How can a binder hold a surface where greasy side chains lie among acids and histidines? It has to cover the nonpolar patches without stranding polar groups away from water and hydrogen-bond partners. That is the problem at this largely helical site on a SEC-C domain-containing protein from Pseudonocardiaceae, faced here by a ranked series of variants of a 118-residue nanobody. No measurements back the structures or binding outcomes; all are computed predictions.

Target sequence: MTLSVFWPPAEHAKLVARWPHLVAEVGATWDEHRQLVERHCALVTRAGHGVNQTPGNVADFEAFLRDNGVRKPSAEDLLAYPDLRTGPAMIPWPPARGATCWCGSGRKYKQCCRPHGLGSLD

Starting nanobody: EVQLVESGGGLVQPGGSLTLSCAASGMGFSYFYKAWYRQAPGKKRELVAAIFSDGIPLYMDSVKGRFTISRDNAKNSVYLQMNSLRAEDTAVYYCARLKVYGIGASSWGQGTLVTVSS

This is the structural model for those sequences.
């Protein structure tokens, strides 16, 4: 079972504004970000792992960075954040049949993010 | 910042075996997903195998049962054991660090050539 962070729209906007160098990892826009996250969850599931998701929070991430002595976060810090923080919300992926999408759009998952994860690995 | 150095390529007969190694540098090696890609002459670079932070692997169908990816976090290294080699496995093999999301590579090594020939 793995834990994957996603950044809700307002938090993604804060993240890339605060640390523009992270755009290559998390996407420049929230739409790019949610596509990346869905594809990742699909990849991990095809590898035989269960996936839980947790929403990222920039203030919480800043506290995590301070606790670890990090001034400028890297891709490594994005990977470590969901695994090393305490008490994260854990949302099973994929959403249940008929459920609203994990991304916070209010749309049903089937019609929102699900198609982004249906492509090939390459 | 991240450096990947492949080794272990060479000439081997069909049905033979070869072990590729990838030494990785940088903090947080155990948190990064690693992969082996290959590129045969005239073809696109393709994923061969990936290994996730929990040590569980993913293989492309063409190599399942023949290749084994593994990691040694103490040595900051990733390995590809290749058994029952075939001529179509001839390629330059690349070690890659995967992006935070998905299987796209964020950095590459220089590659190591594997030639499978009589």
């Amino acid at each position: 079972m793995t834990l994957s962070v996603f950044w809700p729209p307002a938090e993604h906007a804060k993240l890339v504004a605060r640390w523009p160098h992270l755009v290559a990892e998390v996407g420049a826009t929230w739409d790019e970000h949610r596509q990346l996250v869905e594809r990742h969850c699909a990849l991990v599931t095809r590898a035989g792992h269960g996936v839980n998701q947790t929403p990222g929070n920039v203030a919480d991430f800043e506290a995590f960075l301070r606790d670890n002595g990090v001034r400028k976060p890297s891709a490594e810090d994005l990977l470590a954040y969901p695994d090393l923080r305490t008490g994260p919300a854990m949302i099973p992926w994929p959403p249940a049949r008929g459920a609203t999408c994990w991304c916070g759009s209010g749309r049903k998952y089937k019609q929102c993010c699900r198609p982004h994860g249906l492509g090939s690995l390459d | 910042e991240v450096q990947l150095v492949e080794s272990g390529g060479g000439l081997v007969q069909p049905g033979g075996s070869l072990t590729l190694s990838c030494a990785a540098s940088g903090m947080g090696f155990s948190y990064f997903y690693k992969a082996w890609y290959r590129q045969a002459p005239g073809k696109k670079r393709e994923l061969v195998a990936a290994i996730f932070s929990d040590g569980i692997p993913l293989y492309m169908d063409s190599v399942k049962g023949r290749f084994t990816i593994s990691r040694d976090n103490a040595k900051n290294s990733v390995y590809l054991q290749m058994n029952s080699l075939r001529a179509e496995d001839t390629a330059v093999y690349y070690c890659a660090r995967l992006k935070v999301y998905g299987i796209g590579a964020s950095s590459w090594g220089q590659g190591t050539l594997v030639t499978v020939s009589s």

Residues are numbered sequentially along each chain, not by an antibody scheme. Each step edits the template, meaning the best binder so far, and is compared with it.

Q: How does binding shift, if at all, with G28T?

A: It is predicted to shift upward. In CDR1, glycine has no lasting contact, whereas threonine rests against target E76 and hydrogen-bonds to it through backbone and side chain. A hydroxyl suits a carboxylate, which may outweigh the loss of the salt bridge between binder R97 and target E25. G28T enters the template.

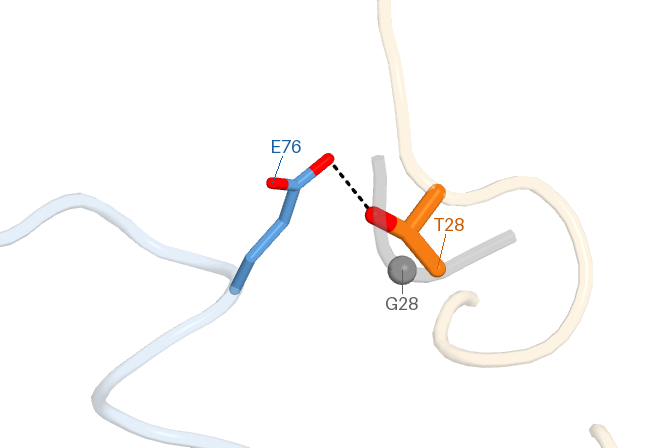
G28T beside target E76, with the old side chain gray, the new one orange and target residues blue. Only one of the repeated predictions is pictured each time, with dashes for its possible hydrogen bonds; the discussion ignores those that don't recur across predictions.

Q: What consequence does Y31R+Y33A+Y101L have for binding?

A: Predicted binding becomes weaker. In the template, binder Y31 meets target E76 and binder Y33 meets target H40. Y101, in CDR3, nestles among target V5, V26, H33, L36 and V37, hydrogen-bonding to W7 and the V5 backbone. The variant cannot be placed reliably, so the loss of these rings is only a plausible cause.

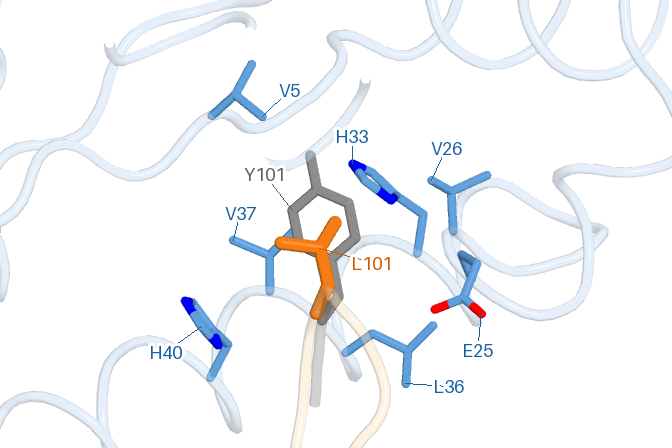
Y101L with target V5, V26, H33, L36 and V37.

Q: Up, down, or flat: binding after Y33H+D54E+S106Q?

A: Up, by prediction. Binder H33 keeps the tyrosine's contact with target H40 and adds L79. In CDR2, position 54 trades a hydrogen bond to target H49 for contact with T2, while position 106 in CDR3 still only grazes target E25. Target H40 also gains contact with binder F52, Y101 and the G102 backbone, suggesting a better fit around it. All three edits join the template.

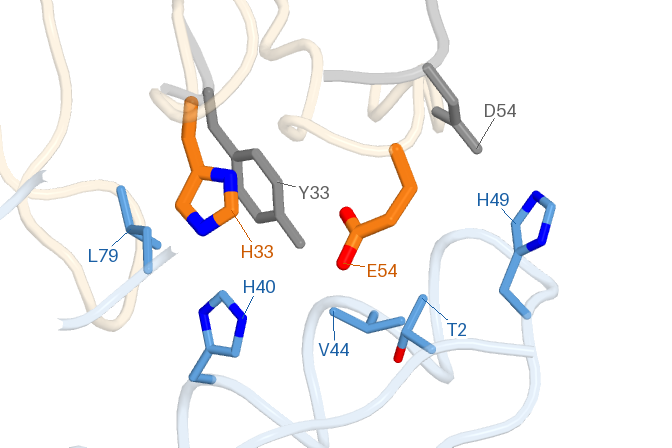
Y33H+D54E with target T2, H40, H49 and L79.

Q: True or false: H33Y would boost the binder's affinity.

A: False; predicted affinity falls sharply. This reversal isolates binder position 33 and supports keeping histidine. Both rings touch target H40 and L79, so the contacts do not explain the gap, though the smaller ring may fit more easily between the helices.

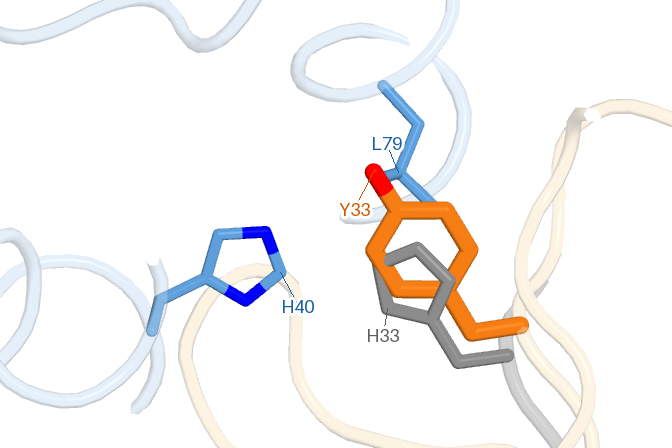
H33Y with target H40 and L79.

Q: Does V100Y impair binding?

A: Yes, modelled binding is severely impaired. V100, in CDR3, fits against target E25, A75, L78 and L79, with its backbone hydrogen-bonded to E25. The tyrosine variant has no dependable bound structure. Its ring may be too large for a mostly nonpolar recess that suits valine.

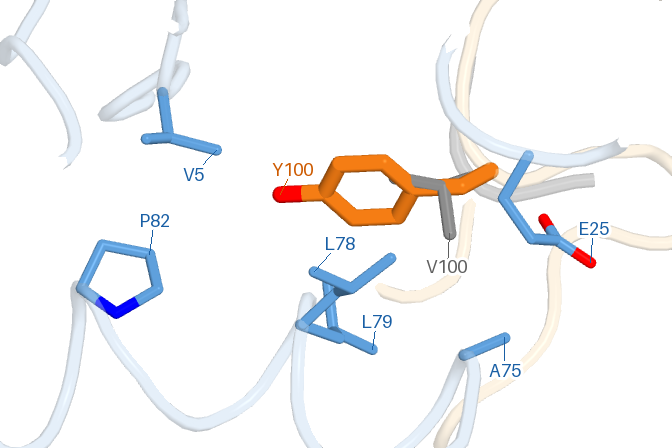
V100Y with target E25, A75, L78 and L79.

Q: Does I56T+L58P+V100I weaken or strengthen the binder's grip?

A: It weakens the predicted grip. In CDR2, I56 lies against target T2 and H49, but threonine only brushes H49, and proline loses the light touch of binder L58 on target L43. I100 keeps the backbone bond to target E25 but loses A75. Thinner packing may be responsible, with no single edit isolated.

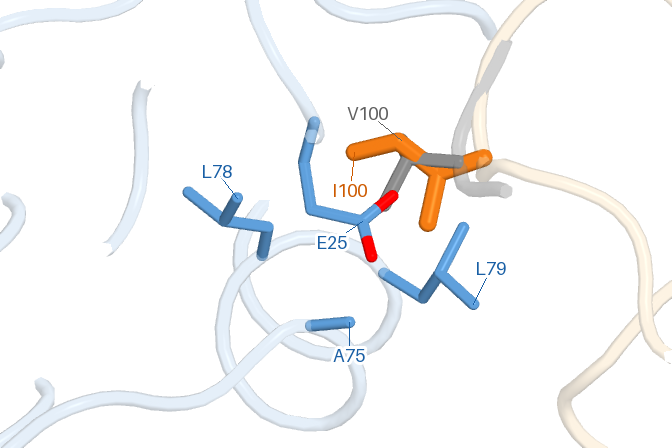
V100I with target E25, A75, L78 and L79.

Q: Which way, if any, does binding shift with K34M?

A: It shifts strongly upward in the prediction. Neither residue at this CDR1 position holds a contact with the target, and binder H33 loses target L79, so the interface offers no explanation. This position usually faces a nanobody's core, where methionine might support the loop better than charged lysine. K34M is carried forward.

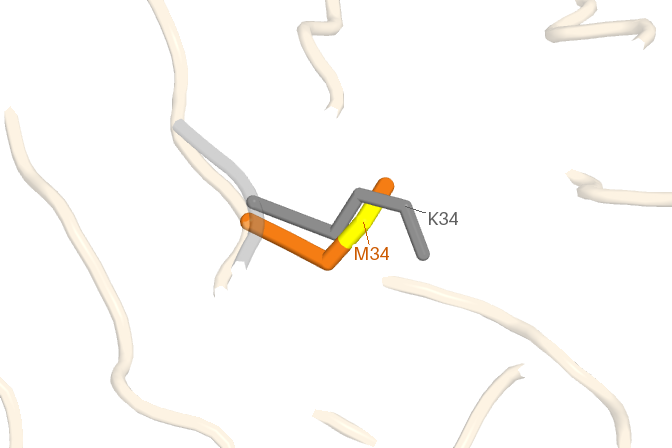
K34M, with no target residue near enough to draw.

Q: What does Y31L do to binding?

A: Very little; predicted binding is about the same. Leucine covers target E76, L79 and A80 as tyrosine does, although binder T28 loses its packing against target E76. An aromatic ring therefore seems dispensable here. The template keeps Y31.

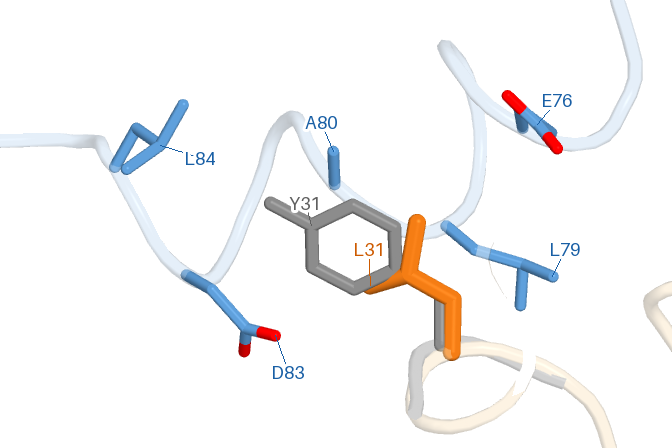
Y31L with target E76, L79 and A80.

Q: Is binding up, down, or flat after Y31I+E54D+G104T?

A: Down, as computed. Isoleucine keeps target E76 and L79 but misses A80. D54 hydrogen-bonds to target T2 where glutamate leans on it, and position 104 in CDR3 makes no stable contact either way. Binder H33 also loses target H40. The lost packing may outweigh the polar gain, but the edits cannot be separated.

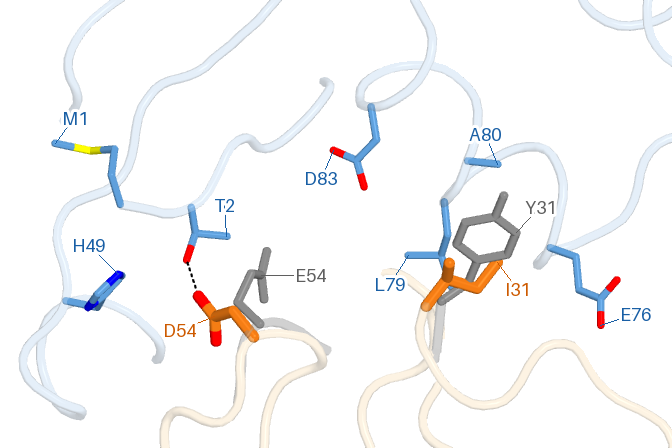
Y31I+E54D with target T2, E76, L79 and A80.

Q: True or false: E54D+V100Y+Y101L would raise affinity.

A: False; expected affinity drops steeply. D54 only skims target T2. Y100 keeps the backbone bond to target E25 and exchanges A75 for V26. L101 retains target L36 and H40 but gives up V26, H33, V37 and the hydrogen bond to the V5 backbone. Leucine lacks tyrosine's reach and hydroxyl, which probably compounds the cost of V100Y.

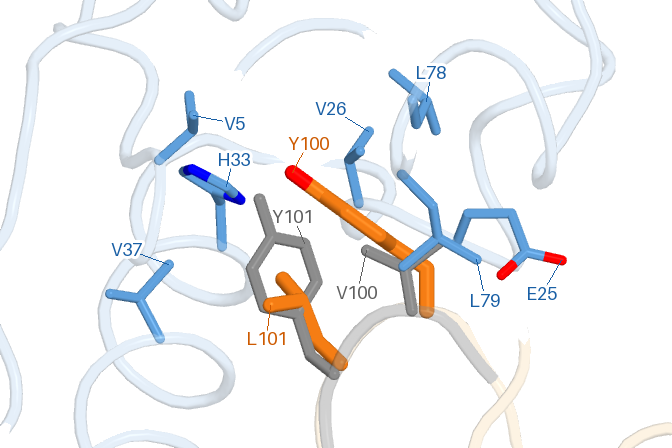
V100Y+Y101L with target V5, E25, V26, H33 and V37.

Q: Is binding impaired by G102P?

A: Yes, predicted binding suffers greatly. The backbone of G102, in CDR3, hydrogen-bonds to target H40, whereas proline merely presses against it. Binder H33 and F52 lose that histidine too. Proline has no amide hydrogen to donate and restricts the backbone, and either property could upset this loop.

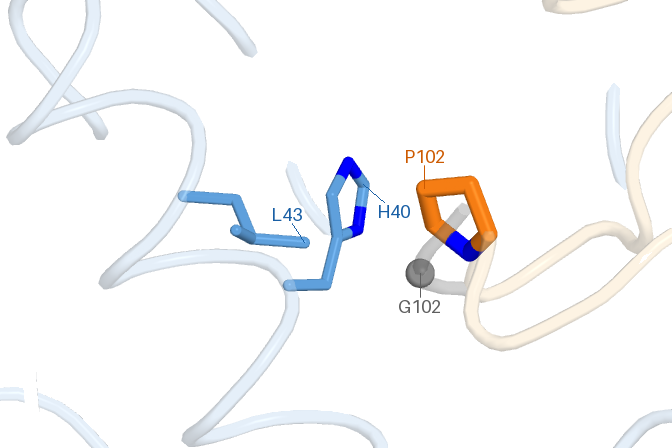
G102P with target H40 and L43.

Q: Does Y31T weaken or strengthen the hold on the target?

A: It weakens the modelled hold. Threonine still meets target E76 and L79 but no longer A80, while binder H33 regains target L79. A short, polar side chain probably covers this helix less well than tyrosine or leucine.

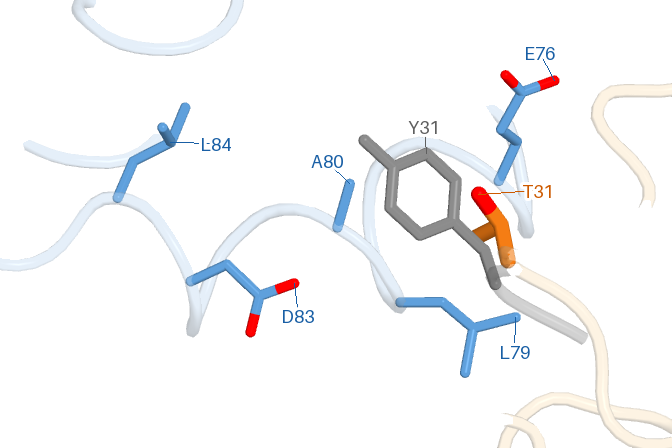
Y31T with target E76, L79 and A80.

Q: How does G102E shift binding, if at all?

A: It shifts far downward in the prediction. Glutamate touches target L36, but glycine's backbone bond to target H40 is gone, and binder Y101 loses H40 as well. Taken with the proline result, this suggests that the loop needs glycine's small size or flexibility.

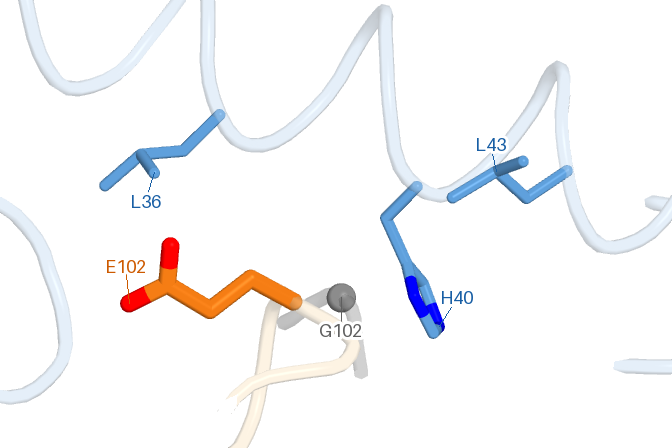
G102E with target L36, H40 and L43.

Q: What consequence does Y31H have?

A: Computed binding becomes weaker. Tyrosine sits firmly on target E76, L79 and A80, while histidine only grazes them. Since leucine is tolerated, nonpolar coverage appears to matter more than having a ring.

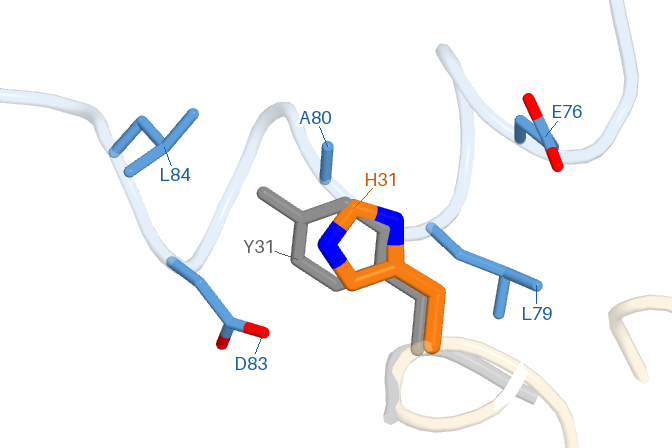
Y31H with target E76, L79 and A80.

Q: Up, down, or flat: binding after F32Y+F52M+V100W?

A: Far down, by prediction. In the template, F32 in CDR1 covers target A75, E76 and L79, F52 in CDR2 covers target H40 and V44, and V100 occupies its recess. No trustworthy arrangement emerges for the variant. Crowding by tryptophan would agree with V100Y, but the other edits may contribute.

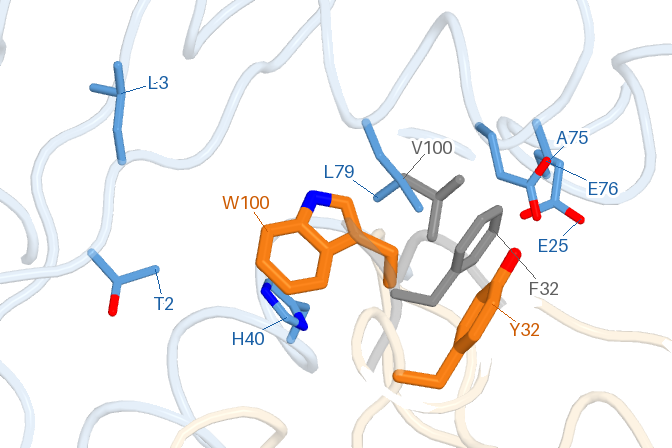
F32Y+V100W with target E25, A75, E76 and L79.

Q: True or false: T28Y+F52L+L58H would boost affinity.

A: False; modelled affinity goes down a long way. The edits replace the threonine bonded to target E76, the ring on target H40 and V44, and the leucine against target A47. The variant's placement is too uncertain to show which change matters most.

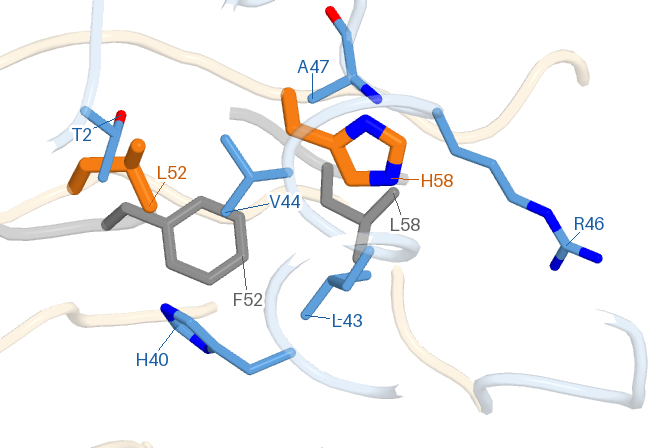
F52L+L58H with target H40, V44 and A47.

Q: Does T28R+L58F+Q106Y impair binding?

A: Yes, it is predicted to. Arginine forms a salt bridge with target E76 in place of threonine's hydrogen bonds. Binder position 58 moves from target A47 to L43 and R46. Where glutamine hardly reaches target E25, Y106 hydrogen-bonds to it and also meets A75. These additions may not repay the loss of threonine's close pairing, though the contacts leave the cause open.

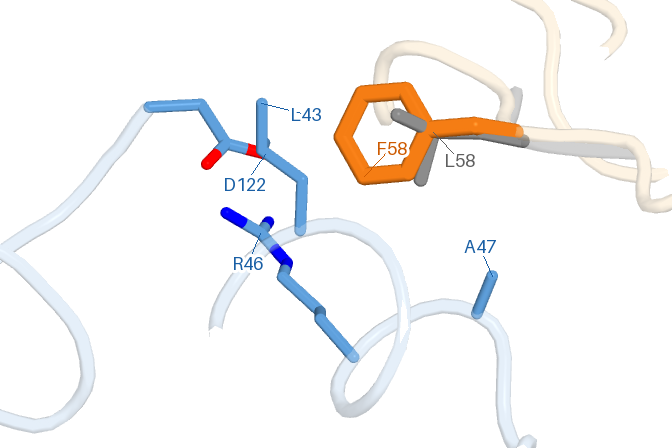
L58F with target L43, R46 and A47.

Q: Does K99G+Y101L+Q106S loosen or tighten the grip?

A: It greatly loosens the predicted grip. In the template's CDR3, K99 brushes target A24 and E25, and Q106 brushes E25, while Y101 is extensively engaged. That makes Y101L the likeliest cause, but the variant has no reliable pose, and glycine could also slacken the loop.

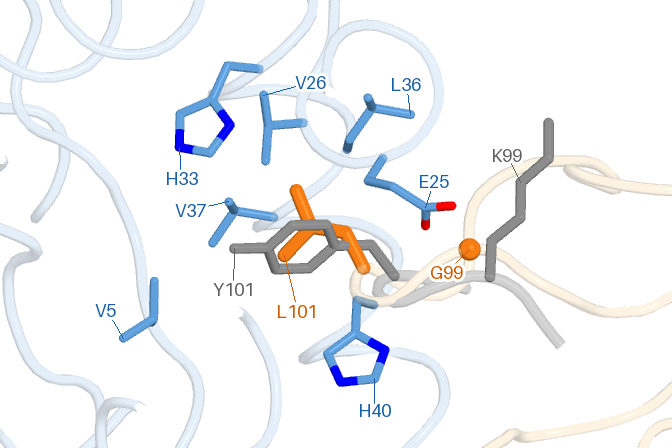
K99G+Y101L with target V5, E25, V26, L36 and H40.

Q: How does binding shift, if at all, with M27F+V100Y+Y101L?

A: It is predicted to shift steeply downward. Position 27 in CDR1 only skims target E76 with either side chain. Y100 again swaps target A75 for V26, and L101 again keeps just target L36 and H40, losing the bond to V5. Binder H33 and F52 also leave target H40. The resemblance to E54D+V100Y+Y101L points to the shared CDR3 pair.

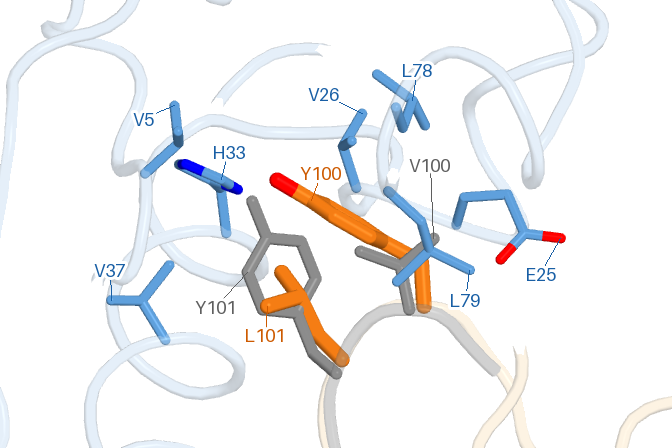
V100Y+Y101L with target V5, E25, V26, L78 and L79.

The best design overall carries G28T+Y33H+K34M+D54E+S106Q. It is predicted to bind far better than the start, with moderate confidence in its modelled interface.

Final nanobody: EVQLVESGGGLVQPGGSLTLSCAASGMTFSYFHMAWYRQAPGKKRELVAAIFSEGIPLYMDSVKGRFTISRDNAKNSVYLQMNSLRAEDTAVYYCARLKVYGIGAQSWGQGTLVTVSS

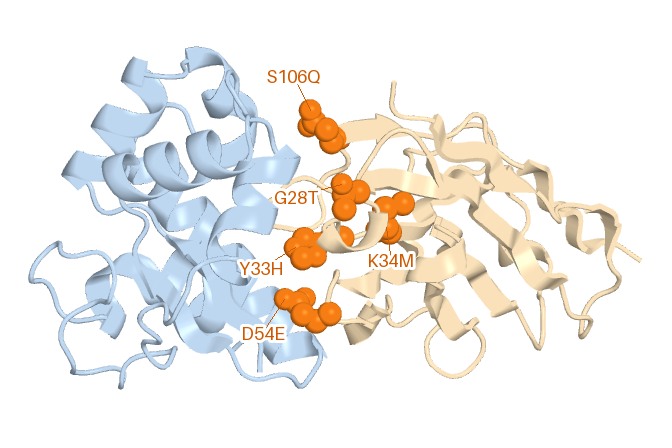
The final complex, with the target pale blue, the binder pale orange and side chains that differ from the start as orange spheres.

For this target, the predictions favor a closely fitted CDR3. They prefer a compact valine at binder position 100 against target A75, L78 and L79, with its backbone bonded to E25; a tyrosine at 101 that reaches the backbone of target V5; and a glycine at 102 bonded to target H40. In CDR1 they favor threonine at 28 to pair with target E76, tyrosine or leucine at 31 to cover target L79 and A80, histidine at 33 beside target H40, and methionine at 34, perhaps as internal support. Binder F32, F52, I56, L58 and I103 supply further nonpolar contact, although none is tested alone.

The predictions argue against large aromatics at binder position 100, proline or glutamate at 102, tyrosine at 33 and smaller polar residues at 31. Leucine at 101 also looks best avoided, though it appears only alongside other edits. Overall, they favor side chains that fit the available space and preserve the hydrogen bonds made by the backbone.